Q: The binder, an antibody Fv, covers a patch of helices and loops on HrsA, a heat-responsive suppressor from Virgibacillus. Each chain is numbered sequentially.

Target: MLTLNKDLIIFCENMNNKERIITKITSLLYRKNYINNKKDFVKKVIEREKAGSTYIGNNVAIPHGESKSVKTNCLVILKSRLPINWDGYVVHVIALFSIHPNINQIEKENYKRYIQAIGDENFVNKLKNTNDKEKIVMLFEND

Starting design: VH: QVQLQQPGAEVVKPGASVRLSCKASGYTFTSYRMNWVKQRPGQGLEWIGNIYPKDGYTNHNEKFKSKATLTADTSSSTAYMQLSSLTSDDSAVYYCARSDKEIGFIIYWGQGTTLTVSS VL: DVQMTQSPASLSVSVGETVTITCRASENIYGELAWYQQKQGKSPQLLVYAASNLLAGVPSRFSGSGSGTQYSLKINSLQSEDFGSYYCQHDYLNPITFGSGTKLEIK

Backbone model:
């Protein structure tokens, strides 16, 4: 299973650009030992963003980094009260996937399930209206 | 309570190598990165690198990559730094220091080892 | 690499005065900055992390601020135990680097 727990959920007041979001999430992953190398991970996320925006509608973006620096495959959820400018789109929820190239089949299926959940308007509305980290974790577990 | 124990002093000759130790206690040694920091007399602090003892992964300041080798012995909860080809520029206080998972910055410091490279 | 320019290099002040120490980063470090105090013959001690968060147990007369490339440590109503050296440090990307230090001396 991709790891998601309270430590991987961020509430913030104002995060107004993509690069700041990516660096904040990367710093969290590094200090919690989910990744070994901040520079390499940021590079992989930015390279993916350059290939096409990860905005998926409903005020949600899904940046992701596939890097050998990843120690534990995981999902980070960031919710911002004030809007984030993500490639000209208004975003309030960032779902960042941190993935090692050797991700196993069980984790791949879990990854697909999470992407499907975040693509669903009803799920995203619940996520936007939930301000409790444990309840957010349970939303992903129960989907 | 977190403690990082370092020898107080080492005296070595130019051209030699030395291995500095940092014995950790009061926490799960394998779960936290151990940093090494250099301070020359009258000068500031320089980060050398760190090691994650669980898997031995290291990050180095490029300036020190050929000078310092970082290792960890999980059975004794001890981090090591080997300094090679010593010169007078290597005379300094060397600290081991542990980062924190919640705040992300270095919070616990050893007392430092004073290395003197003397002919 | 990110370089930290710290000023002033030294300050001579009296107990009760207010002191401000500044650090400039060579590029945006997004608030990934800490302040350390080091007393003569001792290891550094963390005061402030992530630009503005005071470590538990640090007196409230200390405060950190700043964003982008410019950061400050303020000490209100200086006490005799506050004399020593102060260092900023970024933890944005490797290598992490320290400022050159500010020595705070009794006037």
């Amino acid at each position: 299973m991709l790891t998601l727990n309270k430590d991987l959920i961020i509430f913030c007041e104002n995060m107004n650009n993509k690069e700041r979001i990516i660096t904040k999430i990367t710093s969290l992953l590094y200090r919690k030992n989910y990744i070994n190398n901040k520079k390499d991970f940021v590079k992989k996320v930015i390279e993916r963003e350059k290939a096409g925006s990860t905005y998926i509608g409903n005020n949600v973006a899904i940046p992701h980094g596939e890097s050998k620096s990843v120690k534990t495959n995981c999902l980070v959820i960031l919710k911002s009260r004030l809007p984030i400018n993500w490639d000209g789109y208004v975003v309030h929820v960032i779902a960042l996937f941190s993935i090692h190239p050797n991700i196993n089949q069980i984790e791949k299926e879990n990854y697909k399930r999470y992407i499907q959940a975040i693509g669903d308007e009803n799920f995203v509305n619940k996520l936007k209206n939930t301000n409790d980290k444990e309840k957010i974790v349970m939303l992903f577990e129960n989907d | 309570q977190v403690q990082l124990q370092q020898p107080g002093a080492e005296v070595v000759k130019p051209g030699a190598s030395v291995r500095l130790s940092c014995k950790a206690s009061g926490y799960t040694f394998t779960s936290y990165r151990m940093n090494w920091v250099k301070q020359r007399p009258g000068q500031g602090l320089e980060w050398i690198g760190n090691i994650y003892p669980k898997d031995g992964y290291t990050n180095h300041n490029e300036k020190f990559k050929s000078k310092a080798t970082l290792t960890a012995d999980t059975s004794s909860s001890t981090a090591y730094m080997q300094l090679s080809s010593l010169t007078s520029d290597d005379s300094a206080v060397y600290y081991c220091a542990r980062s924190d998972k919640e705040i992300g910055f270095i919070i616990y410091w050893g007392q430092g080892t004073t290395l003197t490279v003397s002919s | 690499d990110v370089q930290m320019t710290q000023s002033p290099a030294s300050l001579s002040v009296s107990v009760g005065e207010t002191v401000t120490i500044t650090c400039r980063a060579s590029e945006n470090i997004y608030g990934e900055l800490a302040w350390y105090q080091q007393k003569q013959g001792k290891s550094p001690q963390l005061l402030v992390y992530a630009a503005s968060n005071l470590l538990a147990g640090v007196p409230s007369r200390f405060s950190g601020s700043g964003s982008g490339t410019q950061y400050s440590l303020k000490i209100n109503s200086l006490q005799s135990e506050d004399f020593g050296s102060y260092y900023c440090q970024h933890d944005y990307l490797n290598p992490i680097t320290f400022g050159s230090g500010t020595k705070l001396e009794i006037k």

What is that surface like?

A: It is rich in lysine and arginine, mixed with asparagines and a tyrosine. All structures and outcomes here are computed rather than measured, with each mutation judged by comparing predicted interfaces. The best design so far is the parent for each round.

Q: The first round changes VH arginine 33 to histidine and VH lysine 101 to arginine. Arg33 rests on target Tyr30 and hydrogen-bonds to its backbone, the Ile35 backbone and Asn33. Lys101 only grazes target Arg31, Lys32 and Asn33. What happens?

A: The pair is predicted to be beneficial and becomes the parent. His33 keeps only the packing on Tyr30, and VH Ser31 loses its hydrogen bond to target Asn33. However, Arg101 lies against target Lys32, despite their like charges, and both it and VH Glu102 hydrogen-bond to the Arg31 backbone. These gains may outweigh the losses, though neither mutation is tested alone.

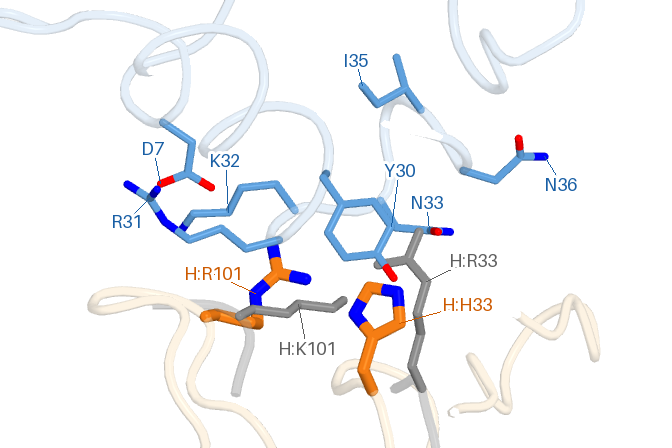
VH arginine 33 to histidine and lysine 101 to arginine near target Tyr30, Arg31, Lys32 and Asn33, with old side chains gray, new ones orange and target residues blue. Dashes in these pictures mark polar contacts in a single prediction; the text goes by what most predictions agree on, which may be fewer bonds.

Q: What about VH tyrosine 57 to aspartate with VL tyrosine 92 to phenylalanine? Tyr57 leans on target Asn36, while Tyr92 touches target Thr23 and makes a backbone hydrogen bond to Lys38.

A: Predicted binding is much weaker, and the Fv has no reliable placement. Aspartate removes a broad packing surface while phenylalanine removes just a hydroxyl, so position 57 is the likelier cause.

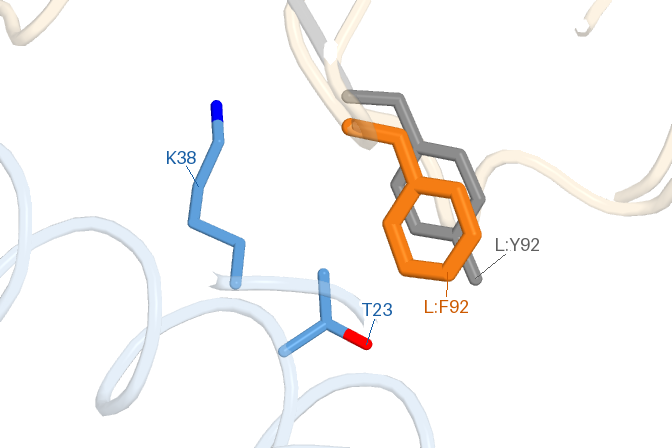
VL tyrosine 92 to phenylalanine, with target Thr23 and Lys38.

Q: VH Tyr52 sits against target Asn33. How does tyrosine 52 to arginine fare?

A: It ranks far lower, with no dependable binding mode. The flat ring probably provides a fit against Asn33 that a flexible, charged chain cannot reproduce.

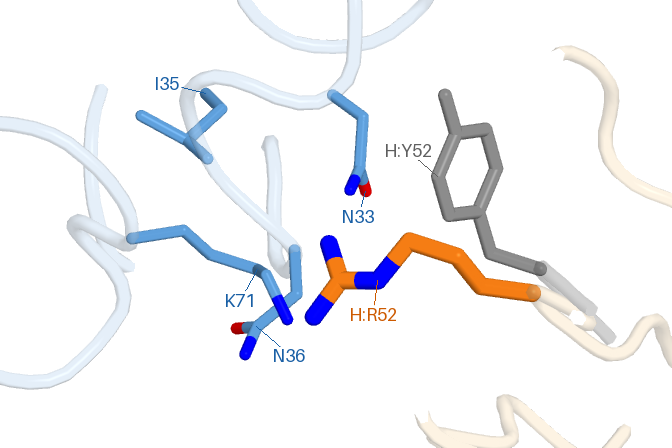
VH tyrosine 52 to arginine, laid onto the parent's pose, with target Asn33, Ile35, Asn36 and Lys71.

Q: Suppose VH tyrosine 52 to leucine, at that Asn33 contact, comes with VL aspartate 91 to arginine. Asp91 holds target Lys38 through a salt bridge and a backbone hydrogen bond.

A: The combination is predicted to be strongly deleterious, and the docking is uncertain. Either losing the ring or placing positive charge beside Lys38 could be responsible.

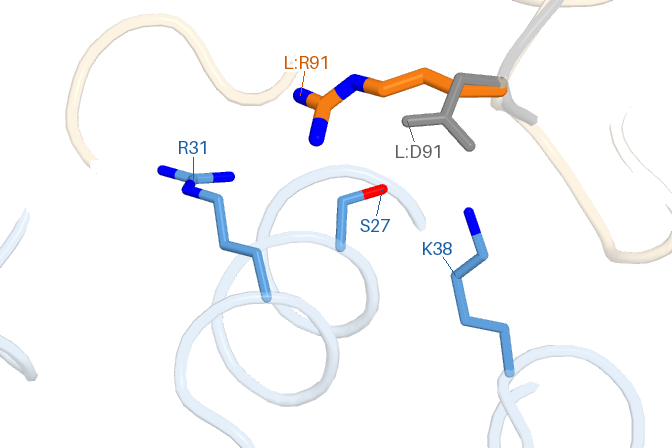
VL aspartate 91 to arginine, laid onto the parent's pose, with target Ser27, Arg31 and Lys38.

Q: And VH tyrosine 57 to isoleucine with VL tyrosine 92 to phenylalanine, at the contacts with target Asn36, Thr23 and Lys38?

A: This ranks far below the parent, without a trustworthy pose. Isoleucine may be a poor substitute for the ring, but Phe92 accompanies both this and the aspartate variant, so its effect cannot be separated.

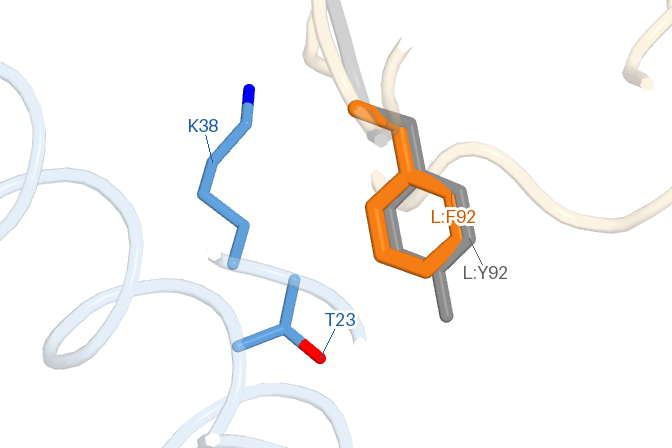
VL tyrosine 92 to phenylalanine beside target Thr23 and Lys38.

Q: VL Gly31 makes no lasting contact with the target. What does glycine 31 to glutamate do?

A: Predicted binding is stronger, and the mutation is carried forward. Glu31 forms a salt bridge with target Arg20, probably the main benefit, since glycine has no side chain to reach it. Elsewhere, VL Asp1 pairs with target Lys39, and VL Tyr30 loses a hydrogen bond to target Glu19.

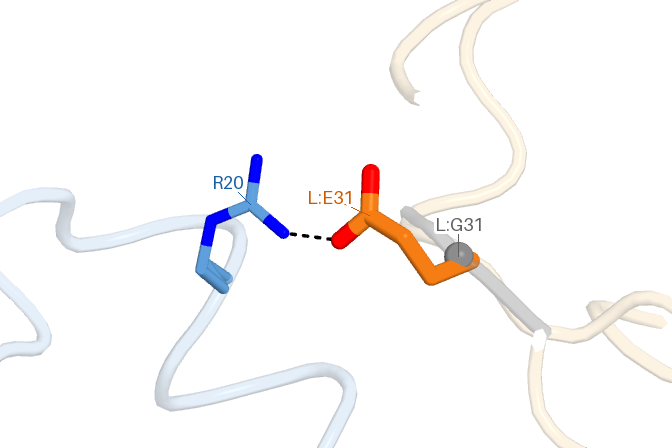
VL glycine 31 to glutamate, with target Arg20.

Q: Take VH tyrosine 52 to threonine with VH aspartate 55 to valine. Tyr52 covers target Asn33, and Asp55 forms a salt bridge with target Lys71.

A: The variant ranks much lower, and its placement is unresolved. Threonine offers less surface and valine cannot pair with lysine, so both may contribute.

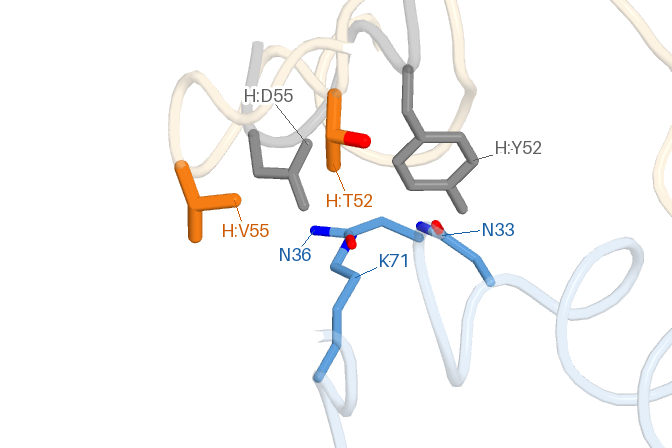
VH tyrosine 52 to threonine and aspartate 55 to valine, with target Asn33, Asn36 and Lys71.

Q: How about VH arginine 101 to glutamate with VL asparagine 94 to tyrosine? Arg101 bonds to the target's Arg31 backbone near Lys32, while Asn94 just brushes target Lys38 and Lys39.

A: Together they are predicted to be highly deleterious, leaving no convincing pose. Charge alone would favor glutamate near Lys32, so arginine's reach may matter more, or the bulky Tyr94 may not fit.

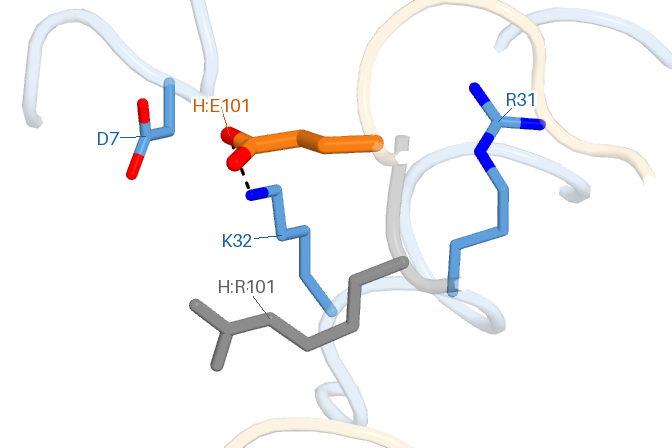
VH arginine 101 to glutamate, with target Asp7, Arg31 and Lys32.

Q: What follows from VH aspartate 55 to glutamine and VH tyrosine 57 to leucine, where the old residues meet target Lys71 and Asn36 respectively?

A: Predicted binding is far weaker. Gln55 hydrogen-bonds to target Asn33, Leu57 settles against Lys71, and VL Leu93 gains contact with target Lys39. These apparently cannot replace the Lys71 salt bridge and the ring on Asn36. VH Asn59 also loses its bond to the Asn36 backbone, and VL Asp1 its pairing with Lys39.

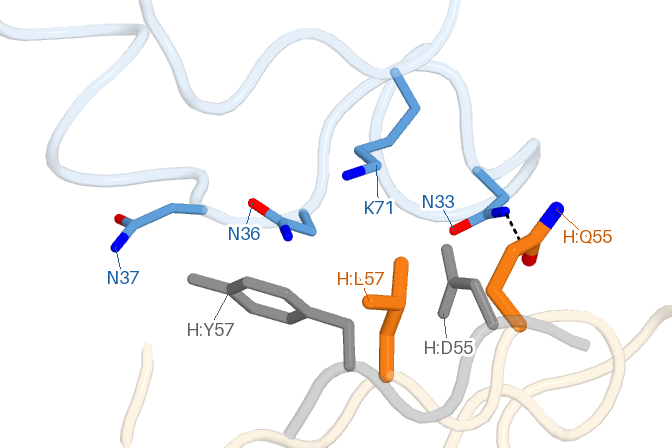
VH aspartate 55 to glutamine and tyrosine 57 to leucine, with target Asn33, Asn36, Asn37 and Lys71.

Q: Consider VL tyrosine 30 to arginine with VL glutamate 32 to leucine. The tyrosine lies across target Glu19, Arg20 and Thr23, and the glutamate lightly touches Thr23 and Ser27.

A: They rank far lower, with no settled binding mode. Plausibly, arginine sacrifices ring packing and repels Arg20, while leucine removes a polar partner for Ser27.

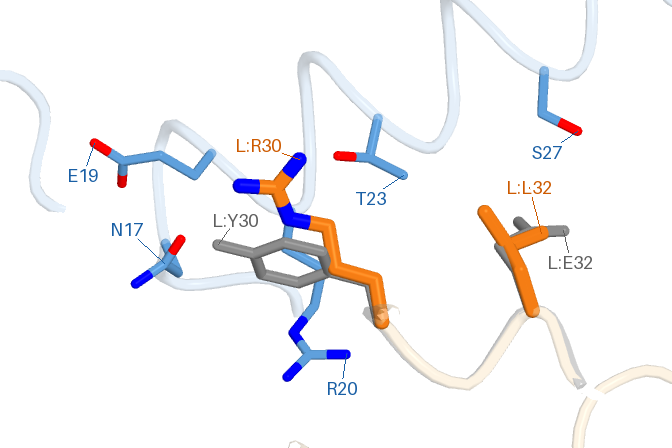
VL tyrosine 30 to arginine and glutamate 32 to leucine, laid onto the parent's pose, with target Glu19, Arg20, Thr23 and Ser27.

Q: VH Ser31 has no persistent target contact in this parent. Does serine 31 to asparagine matter?

A: It is predicted to be neutral, so the parent stays. Asn31 finds no stable partner either, which likely explains the result, although VL Leu93 picks up contact with target Lys39.

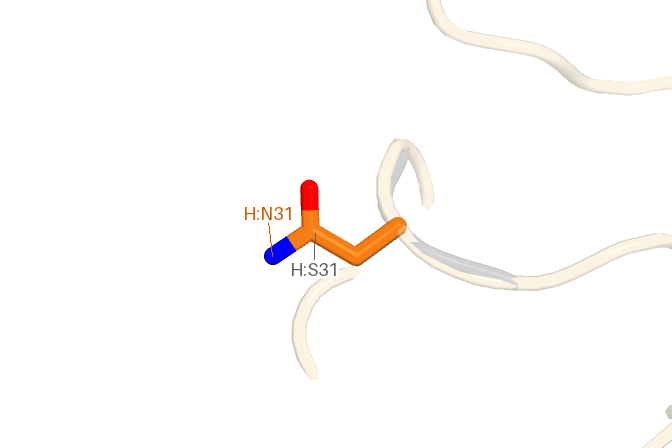
VH serine 31 to asparagine, with no target residue close enough to be drawn.

Q: What of VH glycine 104 to lysine with VL leucine 93 to phenylalanine? Gly104 skims target Arg31, and Leu93 rests on target Lys38.

A: Predicted binding is much weaker, and the pose is unreliable. Lysine brings bulk and like charge toward Arg31, a plausible cause, though Phe93 is not tested separately.

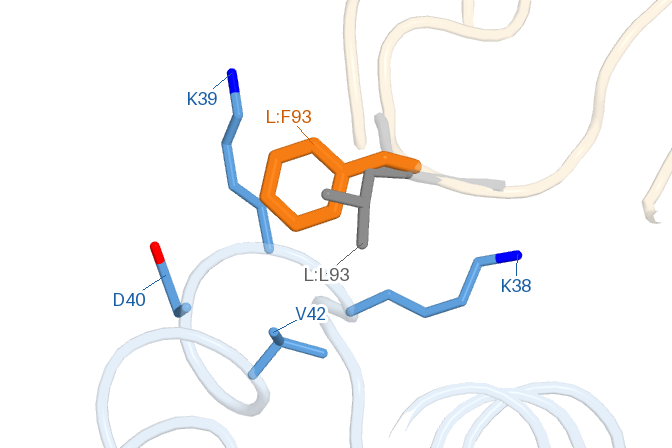
VL leucine 93 to phenylalanine, laid onto the parent's pose, with target Lys38, Lys39, Asp40 and Val42.

Q: Now take VL tyrosine 92 to lysine with VL leucine 93 to tyrosine. Tyr92 touches target Thr23 and bonds through its backbone to Lys38, which Leu93 also contacts.

A: This pair ranks higher and becomes the parent. Lys92 gives up Thr23 but keeps the backbone bond, while Tyr93 spans Lys38 and Lys39. VL Tyr30 and Glu32 regain hydrogen bonds to target Glu19 and Ser27. Against that, the VH Asn59 bond to Asn36 and the VL Asp1 bridge to Lys39 disappear, and VH Glu102 nears the like-charged target Asp7. A ring lying along the lysines' hydrocarbon stems may help, but neither mutation can be credited alone.

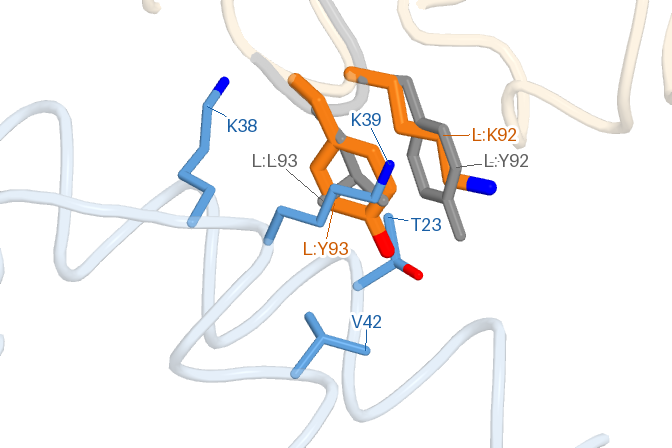
VL tyrosine 92 to lysine and leucine 93 to tyrosine, with target Thr23, Lys38, Lys39 and Val42.

Q: How does VH glycine 104 to tyrosine fare, at that faint contact with target Arg31?

A: It is predicted to be strongly deleterious. Tyr104 packs against Arg31, but VH Glu102 loses its bond to the Arg31 backbone and its salt bridge with Lys32, and VL Glu32 lets go of Ser27. As with lysine, a large side chain may disturb a loop that needs glycine's small size or flexibility.

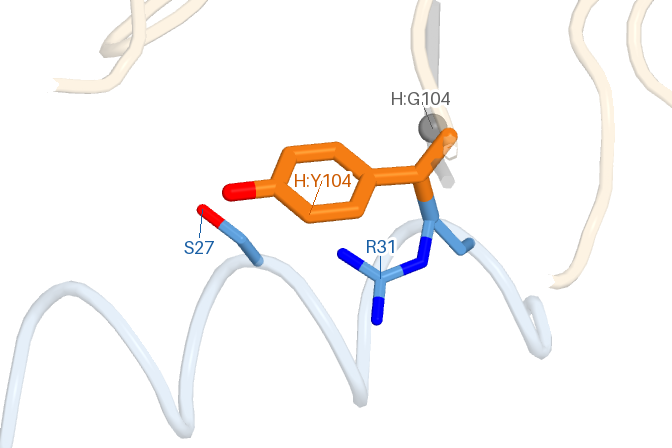
VH glycine 104 to tyrosine, with target Ser27 and Arg31.

Q: Which design is best overall?

A: The one combining VH His33 and Arg101 with VL Glu31, Lys92 and Tyr93. It ranks far above the start, with a confidently predicted interface.

Final design: VH: QVQLQQPGAEVVKPGASVRLSCKASGYTFTSYHMNWVKQRPGQGLEWIGNIYPKDGYTNHNEKFKSKATLTADTSSSTAYMQLSSLTSDDSAVYYCARSDREIGFIIYWGQGTTLTVSS VL: DVQMTQSPASLSVSVGETVTITCRASENIYEELAWYQQKQGKSPQLLVYAASNLLAGVPSRFSGSGSGTQYSLKINSLQSEDFGSYYCQHDKYNPITFGSGTKLEIK

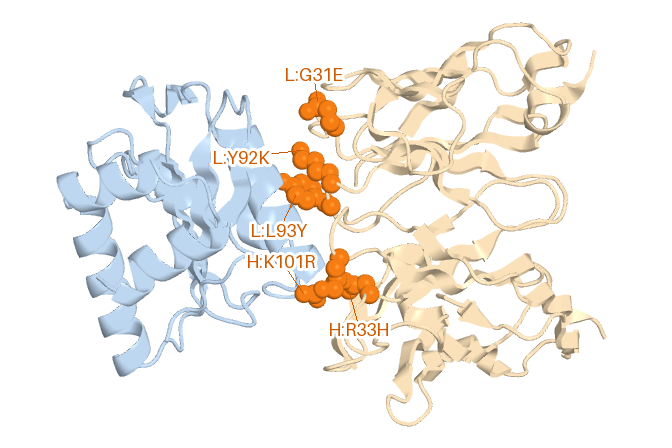
The whole final complex, with the target pale blue, the binder pale orange and side chains that differ from the start as orange spheres.

Q: What does this target want from a binder?

A: The predictions favor acidic residues facing its positive charges: VL Glu31 at Arg20, VL Asp91 at Lys38, VH Asp55 at Lys71 and VH Glu102 at Lys32. They also favor rings for packing: VH Tyr52 on Asn33, VH Tyr57 on Asn36, VL Tyr30 around Arg20 and Thr23, and VL Tyr93 over Lys38 and Lys39. In the best design, VH His33, VH Asn50, VH Asn59 and VL Asn94 surround target Tyr30, and VH Arg101 reaches the Arg31 backbone.

VH position 31 tolerates asparagine, and VL position 92 can take lysine, at least alongside Tyr93. The predictions argue against bulk at VH Gly104 and against replacing VH Tyr52. They also discourage removing the other rings or the salt bridges, though that evidence comes only from paired mutations.